The target is a sulfurtransferase TusA family protein from Haemophilus.

Target sequence: MQTYSLDLTGYRCPMPLLIAKQTFINCSKPSQFCLLLNIESYIDIKQLCKNLAIDILDESQNNQQIRMLLKVNR

Starting nanobody, numbered sequentially along the chain: QVQLVETGGGLVQPGGSLKLSCAASGSISSFFFVGWYRQAPGKQRELVATMFSNGNTYSEDSVKGRFTISRDNAKNTVYLQMNSLKPEDTAVYYCNAADRVNLSPRYWGQGTQVTVSS

The two are predicted to dock like this:
């Protein structure tokens, strides 16, 4: 299973959500993603994971940034 | 190294139209997204519209219905058709893109000025 890193901290709303969504819908096989987000994107990314039935394996916060480990099973 | 060059800016009356071009020195099919940002005097740079590699597009609410993003892969060019222009659209418009792999590297053009004069 491939693990990808996706650093979204250089983008302001709504680009983190749009990038994540496009990345996940284009994922053709089971994969893990390590996302790094600014905290203001967290709610949007959590809702995206719920909508796409993506498993959140781990998440942690370090200052104003959140790291999420996701399993995308498409 | 990819270069992005914006053209098509200028002075236009309210209600007018302009078509911006973003020419890439490499294949635009290699980008995860190519899009347009703008920065008005005294404001932060803001997203205007973007197109992803699969053809999906997004436009900000303030320009939705007036601006259309499109591309020509044979010419390695992305366009922003701007209709019904308003003084509030006055800004420097920048082309921005990111490579398909982990969104790296990320590229910016030097910008093109759009002025909507009442």
């Amino acid at each position: 299973m491939q693990t990808y890193s996706l650093d979204l901290t250089g983008y302001r709303c709504p680009m983190p959500l749009l990038i994540a969504k496009q990345t996940f819908i284009n994922c053709s096989k089971p994969s893990q993603f390590c996302l790094l987000l600014n905290i203001e994107s967290y709610i949007d990314i959590k809702q995206l994971c719920k909508n796409l039935a993506i498993d959140i394996l781990d998440e942690s916060q370090n200052n104003q940034q959140i790291r999420m480990l996701l399993k995308v099973n498409r | 190294q990819v270069q992005l060059v914006e053209t098509g800016g200028g002075l236009v009356q309210p209600g007018g139209s302009l078509k911006l071009s973003c020419a890439a020195s490499g294949s635009i099919s290699s980008f995860f997204f190519v899009g347009w940002y703008r920065q008005a005097p005294g404001k932060q740079r803001e997203l205007v519209a973007t197109m992803f590699s699969n053809g999906n597009t997004y436009s900000e609410d303030s320009v939705k219905g007036r601006f259309t993003i499109s591309r020509d892969n044979a010419k390695n060019t992305v366009y922003l058709q701007m209709n019904s222009l308003k003084p509030e659209d006055t800004a420097v418009y920048y082309c921005n893109a990111a490579d398909r792999v982990n969104l790296s590297p990320r590229y910016w053009g030097q910008g093109t000025q759009v002025t909507v004069s009442s």

Every structure and every effect on binding described here was predicted by computation, not measured.

The first variant was F32R/L103V/R106M. In the starting design, Phe32 of CDR1 lay against the target's Ile19, Gln22 and Thr23. In CDR3, Leu103 touched the target's Leu6 and Ile19, while Arg106 rested on its Tyr11 and hydrogen-bonded to the backbone of its Gly10. The variant was predicted to bind far worse, and the starting design remained the baseline. No reliable complex emerged, so there were no new contacts to inspect. A charge beside a hydrophobic patch, a shorter side chain at 103 and a lost hydrogen bond were all possible costs.

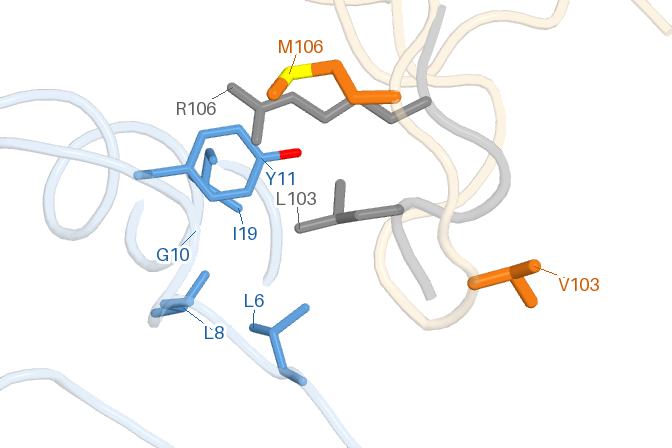
L103V and R106M laid onto the earlier pose near target Leu6, Gly10, Tyr11 and Ile19, with old side chains in gray, new ones in orange and target residues in blue. Here and below, any dashes link polar atoms that lie close in one sampled model; only those that persist from model to model count as bonds in the text.

N56F replaced a CDR2 asparagine that touched and hydrogen-bonded to the target's Gln22. This variant was predicted to bind better and became the baseline. Phe56 gave up the hydrogen bond but lay against both Gln22 and Leu18 on the target's helix. Elsewhere, the binder's Thr50 gained contact with target Met15, and the backbone of its Leu103 formed a hydrogen bond to target Tyr11. An exposed hydrogen bond is often worth little because water can supply the same partner, so covering nonpolar surface with a ring was probably the better trade.

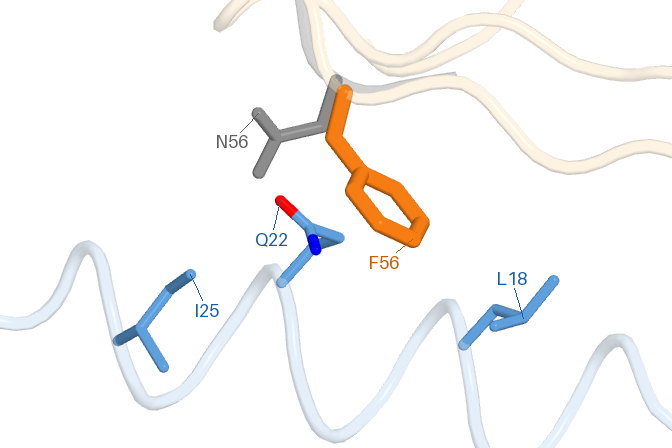
N56F beside target Leu18, Gln22 and Ile25.

T50Y/Y58F changed two more CDR2 residues. Thr50 touched the target's Met15, and Tyr58 lay over its Pro14 and Leu18. Predicted binding was far worse, and the baseline stayed. The variant could not be placed on the target with confidence. Y58F removed only a hydroxyl, whereas T50Y put a large ring where a small residue already reached the target. Crowding at 50 was therefore the likelier explanation, although neither edit was tested alone.

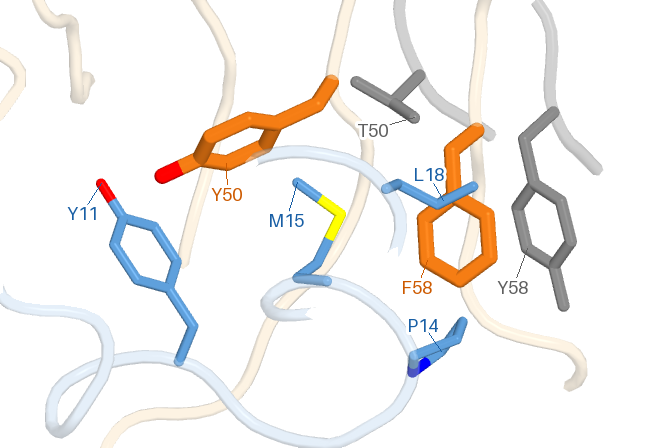
T50Y and Y58F near target Tyr11, Pro14, Met15 and Leu18.

F32T/N54Y/F56T altered three residues around the target's Gln22. In the baseline, Phe32 touched Gln22 and Thr23, Asn54 of CDR2 hydrogen-bonded to Gln22, and Phe56 covered Leu18 and Gln22. The combination was predicted to bind far worse and was dropped. It gave no dependable binding geometry. Two rings had shrunk to threonines and a compact amide had become bulky, which may have undone both the packing and the polar contact on this stretch of helix.

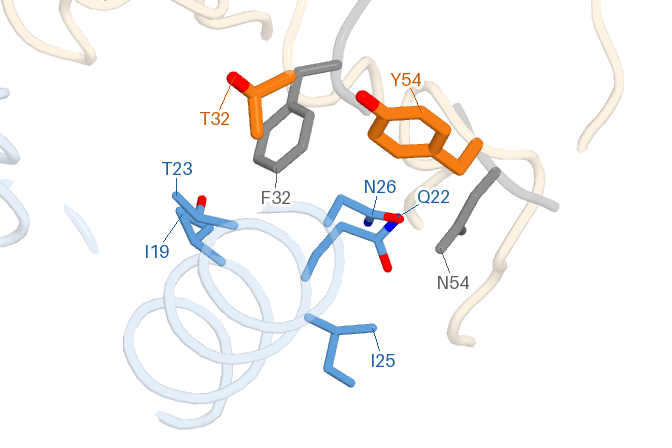
F32T and N54Y near target Ile19, Gln22, Thr23 and Asn26.

F32Y/F52Y added a hydroxyl to each of two rings. Phe32 sat against the target's Gln22 and Thr23, and Phe52 of CDR2 against its Leu18, Ile19 and Gln22. The variant was predicted to bind far worse, so both phenylalanines stayed. With no trustworthy model of the complex, the cause could only be inferred. A hydroxyl needs room and a hydrogen-bond partner, and at least one of these sites may have offered neither. Even a conservative edit can be costly in a snug, nonpolar spot.

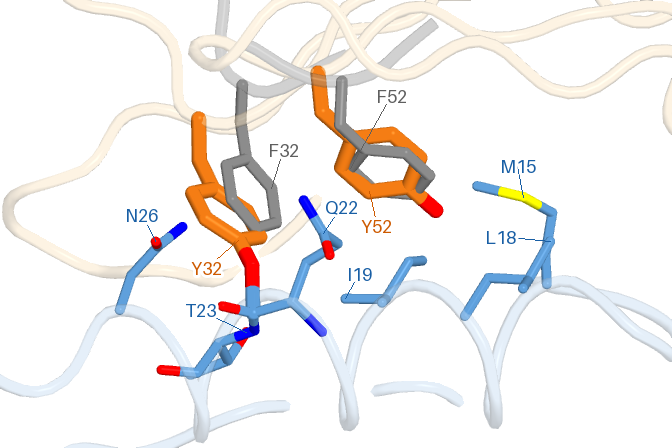
F32Y and F52Y near target Leu18, Ile19, Gln22 and Thr23.

F33L/F52H/F56T replaced three phenylalanines. Phe33 of CDR1 touched the target's Tyr11, Met15 and Ile19, Phe52 touched its Leu18, Ile19 and Gln22, and Phe56 touched its Leu18 and Gln22. Again the prediction was for far worse binding, and the baseline held. The variant found no well-defined position on the target. Losing so much hydrophobic surface at once was a plausible cause, but the result did not show which ring mattered.

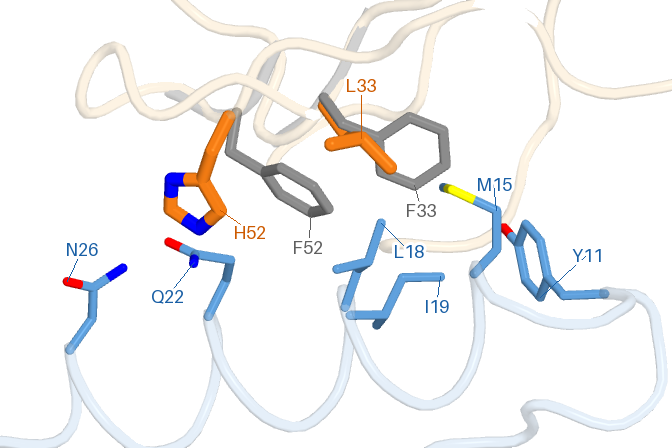
F33L and F52H laid onto the earlier pose near target Tyr11, Met15, Leu18, Ile19 and Gln22.

L103P changed a CDR3 residue that touched the target's Leu6 and hydrogen-bonded through its backbone to target Tyr11. The variant was predicted to bind about as well as the baseline and was not kept. Pro103 only grazed Tyr11, and the binder's Thr50 lost contact with target Met15. However, Val101 reached target Leu6, Asn102 reached target Asp7, and Asn54 gained a hydrogen bond to target Asn26. The gains and losses seemed to cancel, suggesting that the loop could meet the target in more than one way.

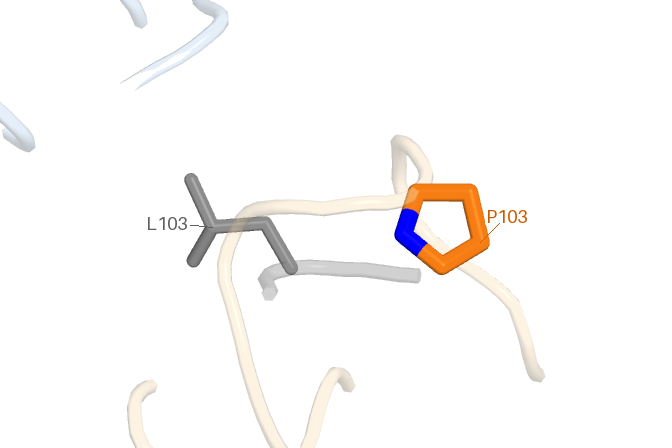
L103P with the old binder laid onto the new pose, and no target residue close enough to be drawn.

R106N shortened the CDR3 arginine that lay on the target's Tyr11 and hydrogen-bonded to the backbone of its Gly10. Predicted binding was essentially unchanged, and the baseline stayed. Asn106 lost the hydrogen bond and made only faint contact with Tyr11, while the binder's Leu103 now rested against that ring. The arginine appeared dispensable, perhaps because another residue could cover Tyr11.

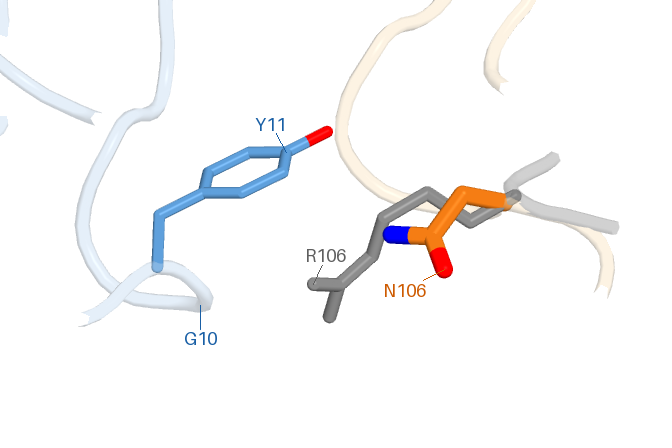
R106N beside target Gly10 and Tyr11.

R100P/L103P/R106K combined three CDR3 edits. Arg100 had no steady contact with the target, Leu103 engaged its Leu6 and Tyr11, and Arg106 engaged its Gly10 and Tyr11. This variant was predicted to bind better, and all three edits entered the baseline. Pro100 nestled against the target's Leu6, Tyr11 and Ile19, Pro103 made no lasting contact, and Lys106 touched Tyr11 without the hydrogen bond. Proline offers a compact nonpolar ring and restricts the backbone, so it may have both filled this patch and steadied the loop. The new contacts pointed to R100P, especially as L103P alone had been neutral, but no variant isolated it.

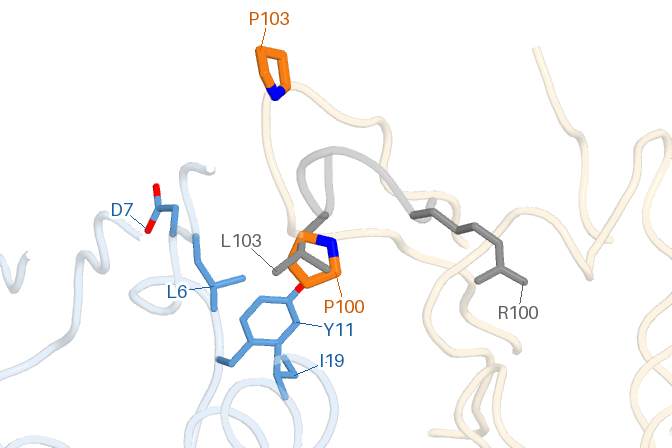
R100P and L103P near target Leu6, Asp7, Tyr11 and Ile19, with the old binder laid onto the new pose.

T50P/V101P/K106R came next. Thr50 touched the target's Met15, Val101 in CDR3 touched its Tyr4, and Lys106 touched its Tyr11. The variant was predicted to bind far worse and was discarded. Its placement on the target was uncertain. Arginine had been tolerated at 106 before, which cast suspicion on the prolines. Lacking a backbone NH, proline could have disturbed the strand around position 50, and a second proline directly after Pro100 could have forced CDR3 into an unsuitable shape.

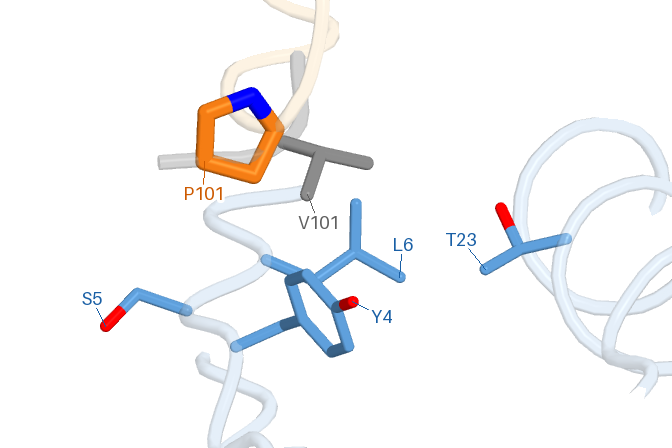
V101P laid onto the earlier pose near target Tyr4, Ser5, Leu6 and Thr23.

N54R/Y58M/P100V edited both CDR2 and CDR3. Asn54 hydrogen-bonded to the target's Gln22, Tyr58 covered its Pro14 and Leu18, and Pro100 touched its Leu6, Tyr11 and Ile19. Far worse binding was predicted, leaving the baseline in place. The nanobody docked differently, with Arg54 on target Met15, Met58 on target Tyr4 and Leu6, and Val100 making no steady contact. These contacts more likely reflected the loss of the original fit than useful new interactions.

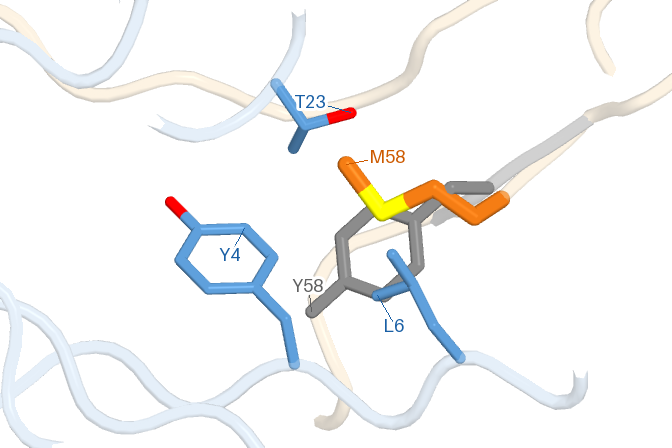
Y58M near target Tyr4, Leu6 and Thr23, with the old binder laid onto the new pose.

F56S/A98I made one side chain smaller and another larger. Phe56 at this stage touched the target's Gln22, and Ala98 in CDR3 just brushed its Tyr11. The pair was predicted to bind far worse and was not carried forward. No convincing complex was obtained. Serine removed the ring that had helped at 56, and a branched isoleucine may have been too large for the space beside Tyr11. A light contact does not necessarily mean there is room to grow.

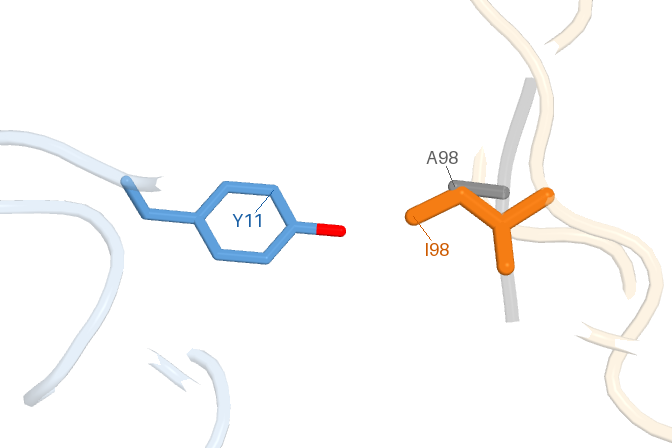
A98I laid onto the earlier pose beside target Tyr11.

S53N/N102T made two modest polar edits. Ser53 in CDR2 had no steady target contact. Asn102 in CDR3 hydrogen-bonded to the backbone of the target's Ser5, including a bond between the two main chains. The variant was predicted to bind better and became the baseline. Asn53 still made no steady contact, whereas Thr102 kept the hydrogen bonds and added packing against Ser5. The binder's Pro100 also gained a main-chain hydrogen bond with target Asp7, and its Lys106 bonded to the backbone of target Gly10. Threonine favors an extended backbone, so it may have helped CDR3 pair with the target's strand, though an indirect contribution from S53N could not be excluded.

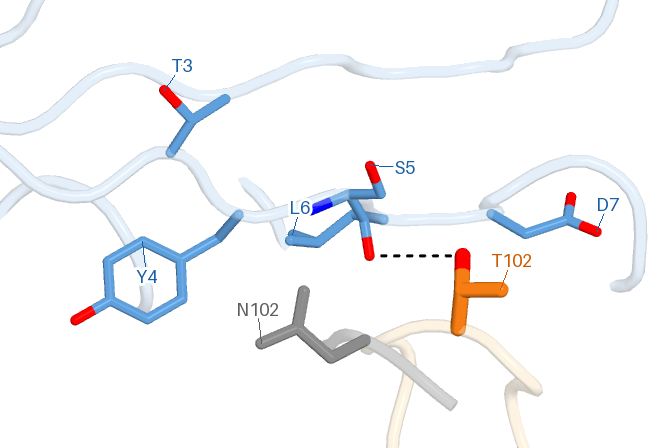
N102T alongside target Tyr4, Ser5, Leu6 and Asp7.

F33Y/P100I/S104R involved CDR1 and CDR3. Phe33 touched the target's Tyr11, Met15 and Ile19. Pro100 lay against target Leu6 and Ile19 and paired with the backbone of Asp7, which the binder's Ser104 also brushed. This variant was predicted to bind worse, and the baseline stayed. Tyr33 hydrogen-bonded to Tyr11 and kept Met15, but Ile100 had no steady contact and Arg104 only skimmed target Gly10 and Tyr11. Val101 took over Leu6 and Ile19, and the backbone of Thr102 bonded to Tyr11. Meanwhile Phe32 lost Ile19, Thr50 lost Met15, and Asn54 lost its bond to target Asn26. As with valine earlier, a branched hydrophobic residue did not reproduce the contacts of Pro100, hinting that proline's backbone shape mattered.

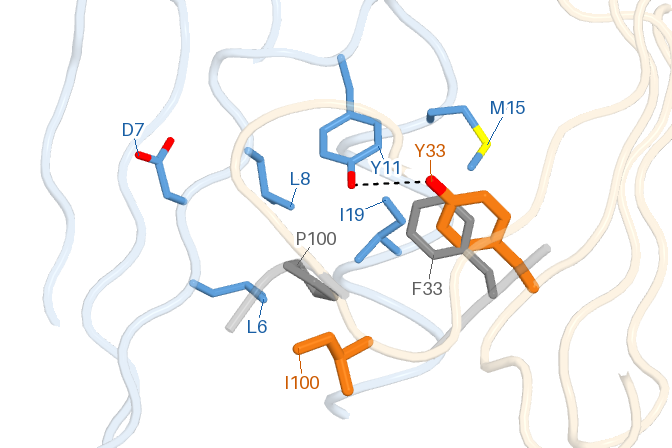
F33Y and P100I near target Leu6, Asp7, Tyr11, Met15 and Ile19.

F33A/Y58H/K106Q changed one residue in each CDR. Phe33 touched the target's Tyr11, Met15 and Ile19, Tyr58 covered its Pro14 and Leu18, and Lys106 lay on its Tyr11 while bonding to the backbone of Gly10. Better binding was predicted, and the three edits joined the baseline. Ala33 only grazed Met15, His58 kept Leu18, and Gln106 preserved both of the lysine's interactions without its charge. Other binder residues filled in, with Glu60 reaching target Pro14, Ala98 reaching Tyr11 and Val101 reaching Leu6. Smaller side chains may have let the surfaces settle closer together, although the credit could not be divided among the edits.

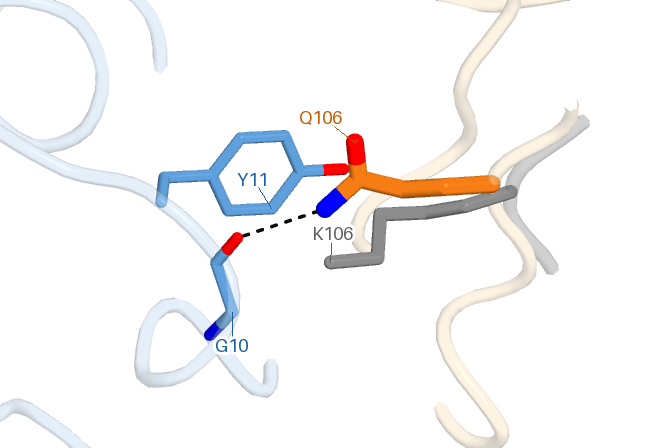
K106Q beside target Gly10 and Tyr11.

T50K/F52Y/S104G was made on this baseline. Thr50 touched the target's Met15, Phe52 lay against its Leu18, Ile19 and Gln22, and Ser104 now hydrogen-bonded to the backbone of its Asp7. The variant was predicted to bind far worse and was set aside. The modelled complex was too uncertain to read. Lysine may have buried a charge near Met15, tyrosine again brought a hydroxyl to a hydrophobic site, and glycine could have loosened CDR3.

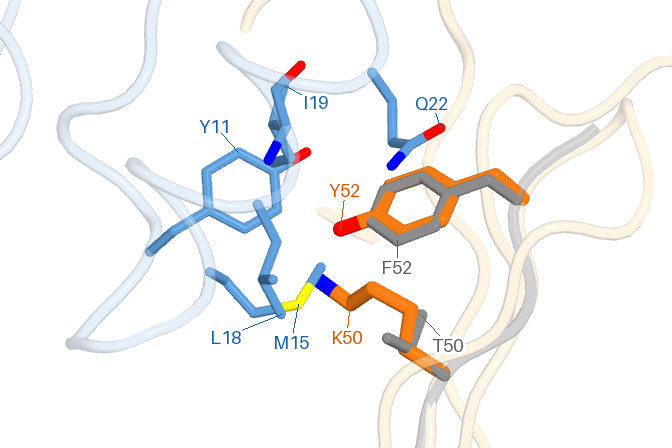
T50K and F52Y laid onto the earlier pose near target Met15, Leu18, Ile19 and Gln22.

V101G removed the side chain of a CDR3 residue that rested on the target's Leu6. This edit alone was predicted to make binding far worse, and valine was retained. Gly101 made only slight contact with target Ser5 and Leu6, and the damage spread to both neighbors. Pro100 lost Leu6 and its main-chain bond with target Asp7, and Thr102 lost its main-chain bond with Ser5. Valine probably did two jobs, covering Leu6 and holding the loop in the extended shape needed for strand pairing.

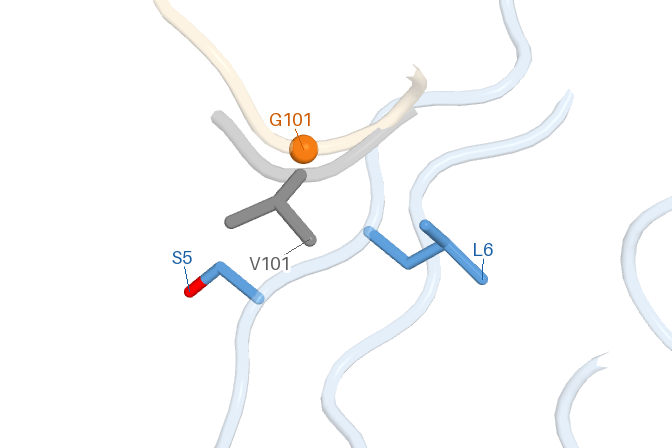
V101G beside target Ser5 and Leu6.

The best design overall carried F33A/S53N/N56F/Y58H/R100P/N102T/L103P/R106Q. It was predicted to bind far better than the starting nanobody, with a confidently modelled interface.

Final sequence: QVQLVETGGGLVQPGGSLKLSCAASGSISSFFAVGWYRQAPGKQRELVATMFNNGFTHSEDSVKGRFTISRDNAKNTVYLQMNSLKPEDTAVYYCNAADPVTPSPQYWGQGTQVTVSS

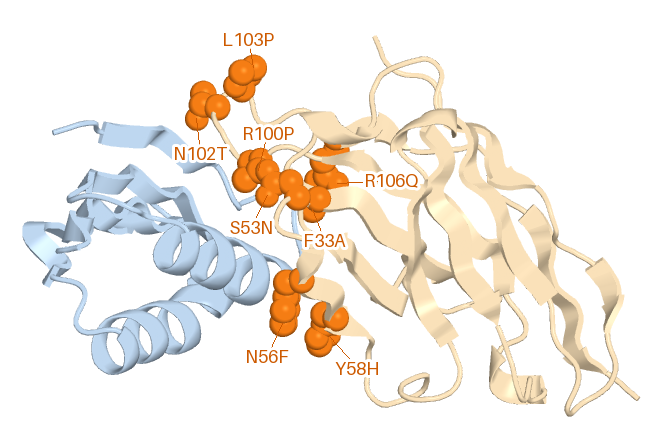
The whole final complex, with the target in pale blue, the binder in pale orange and the side chains that differ from the start as orange spheres.

On the target's helical face, the predictions favor phenylalanines at binder positions 32, 52 and 56, together covering Leu18, Ile19, Gln22 and Thr23. They also favor an amide at 54 that can hydrogen-bond to target Gln22 and Asn26. Near target Pro14, Met15 and Leu18, the best design used a small Thr50, a modest ring at His58 and the framework's Leu47 and Glu60, with Gln44 on target Arg12.

Along the target's strand from Ser5 to Asp7, the predictions favor a firm CDR3 that pairs backbone to backbone. That means proline at 100 against target Leu6 and Ile19, valine at 101 on Leu6, threonine at 102 on Ser5, and serine at 104 bonding to the backbone of Asp7. Around target Tyr11, small alanines at 33 and 98 and a neutral Gln106 reaching the backbone of Gly10 were sufficient, and position 103 needed no contact of its own.

The clearest thing to avoid is glycine at 101. With less certainty, because the edits came in groups, the predictions also disfavor replacing Phe32, Phe52 or Pro100, putting a large residue or proline at 50, enlarging 54 or 98, and placing a small polar residue at 56.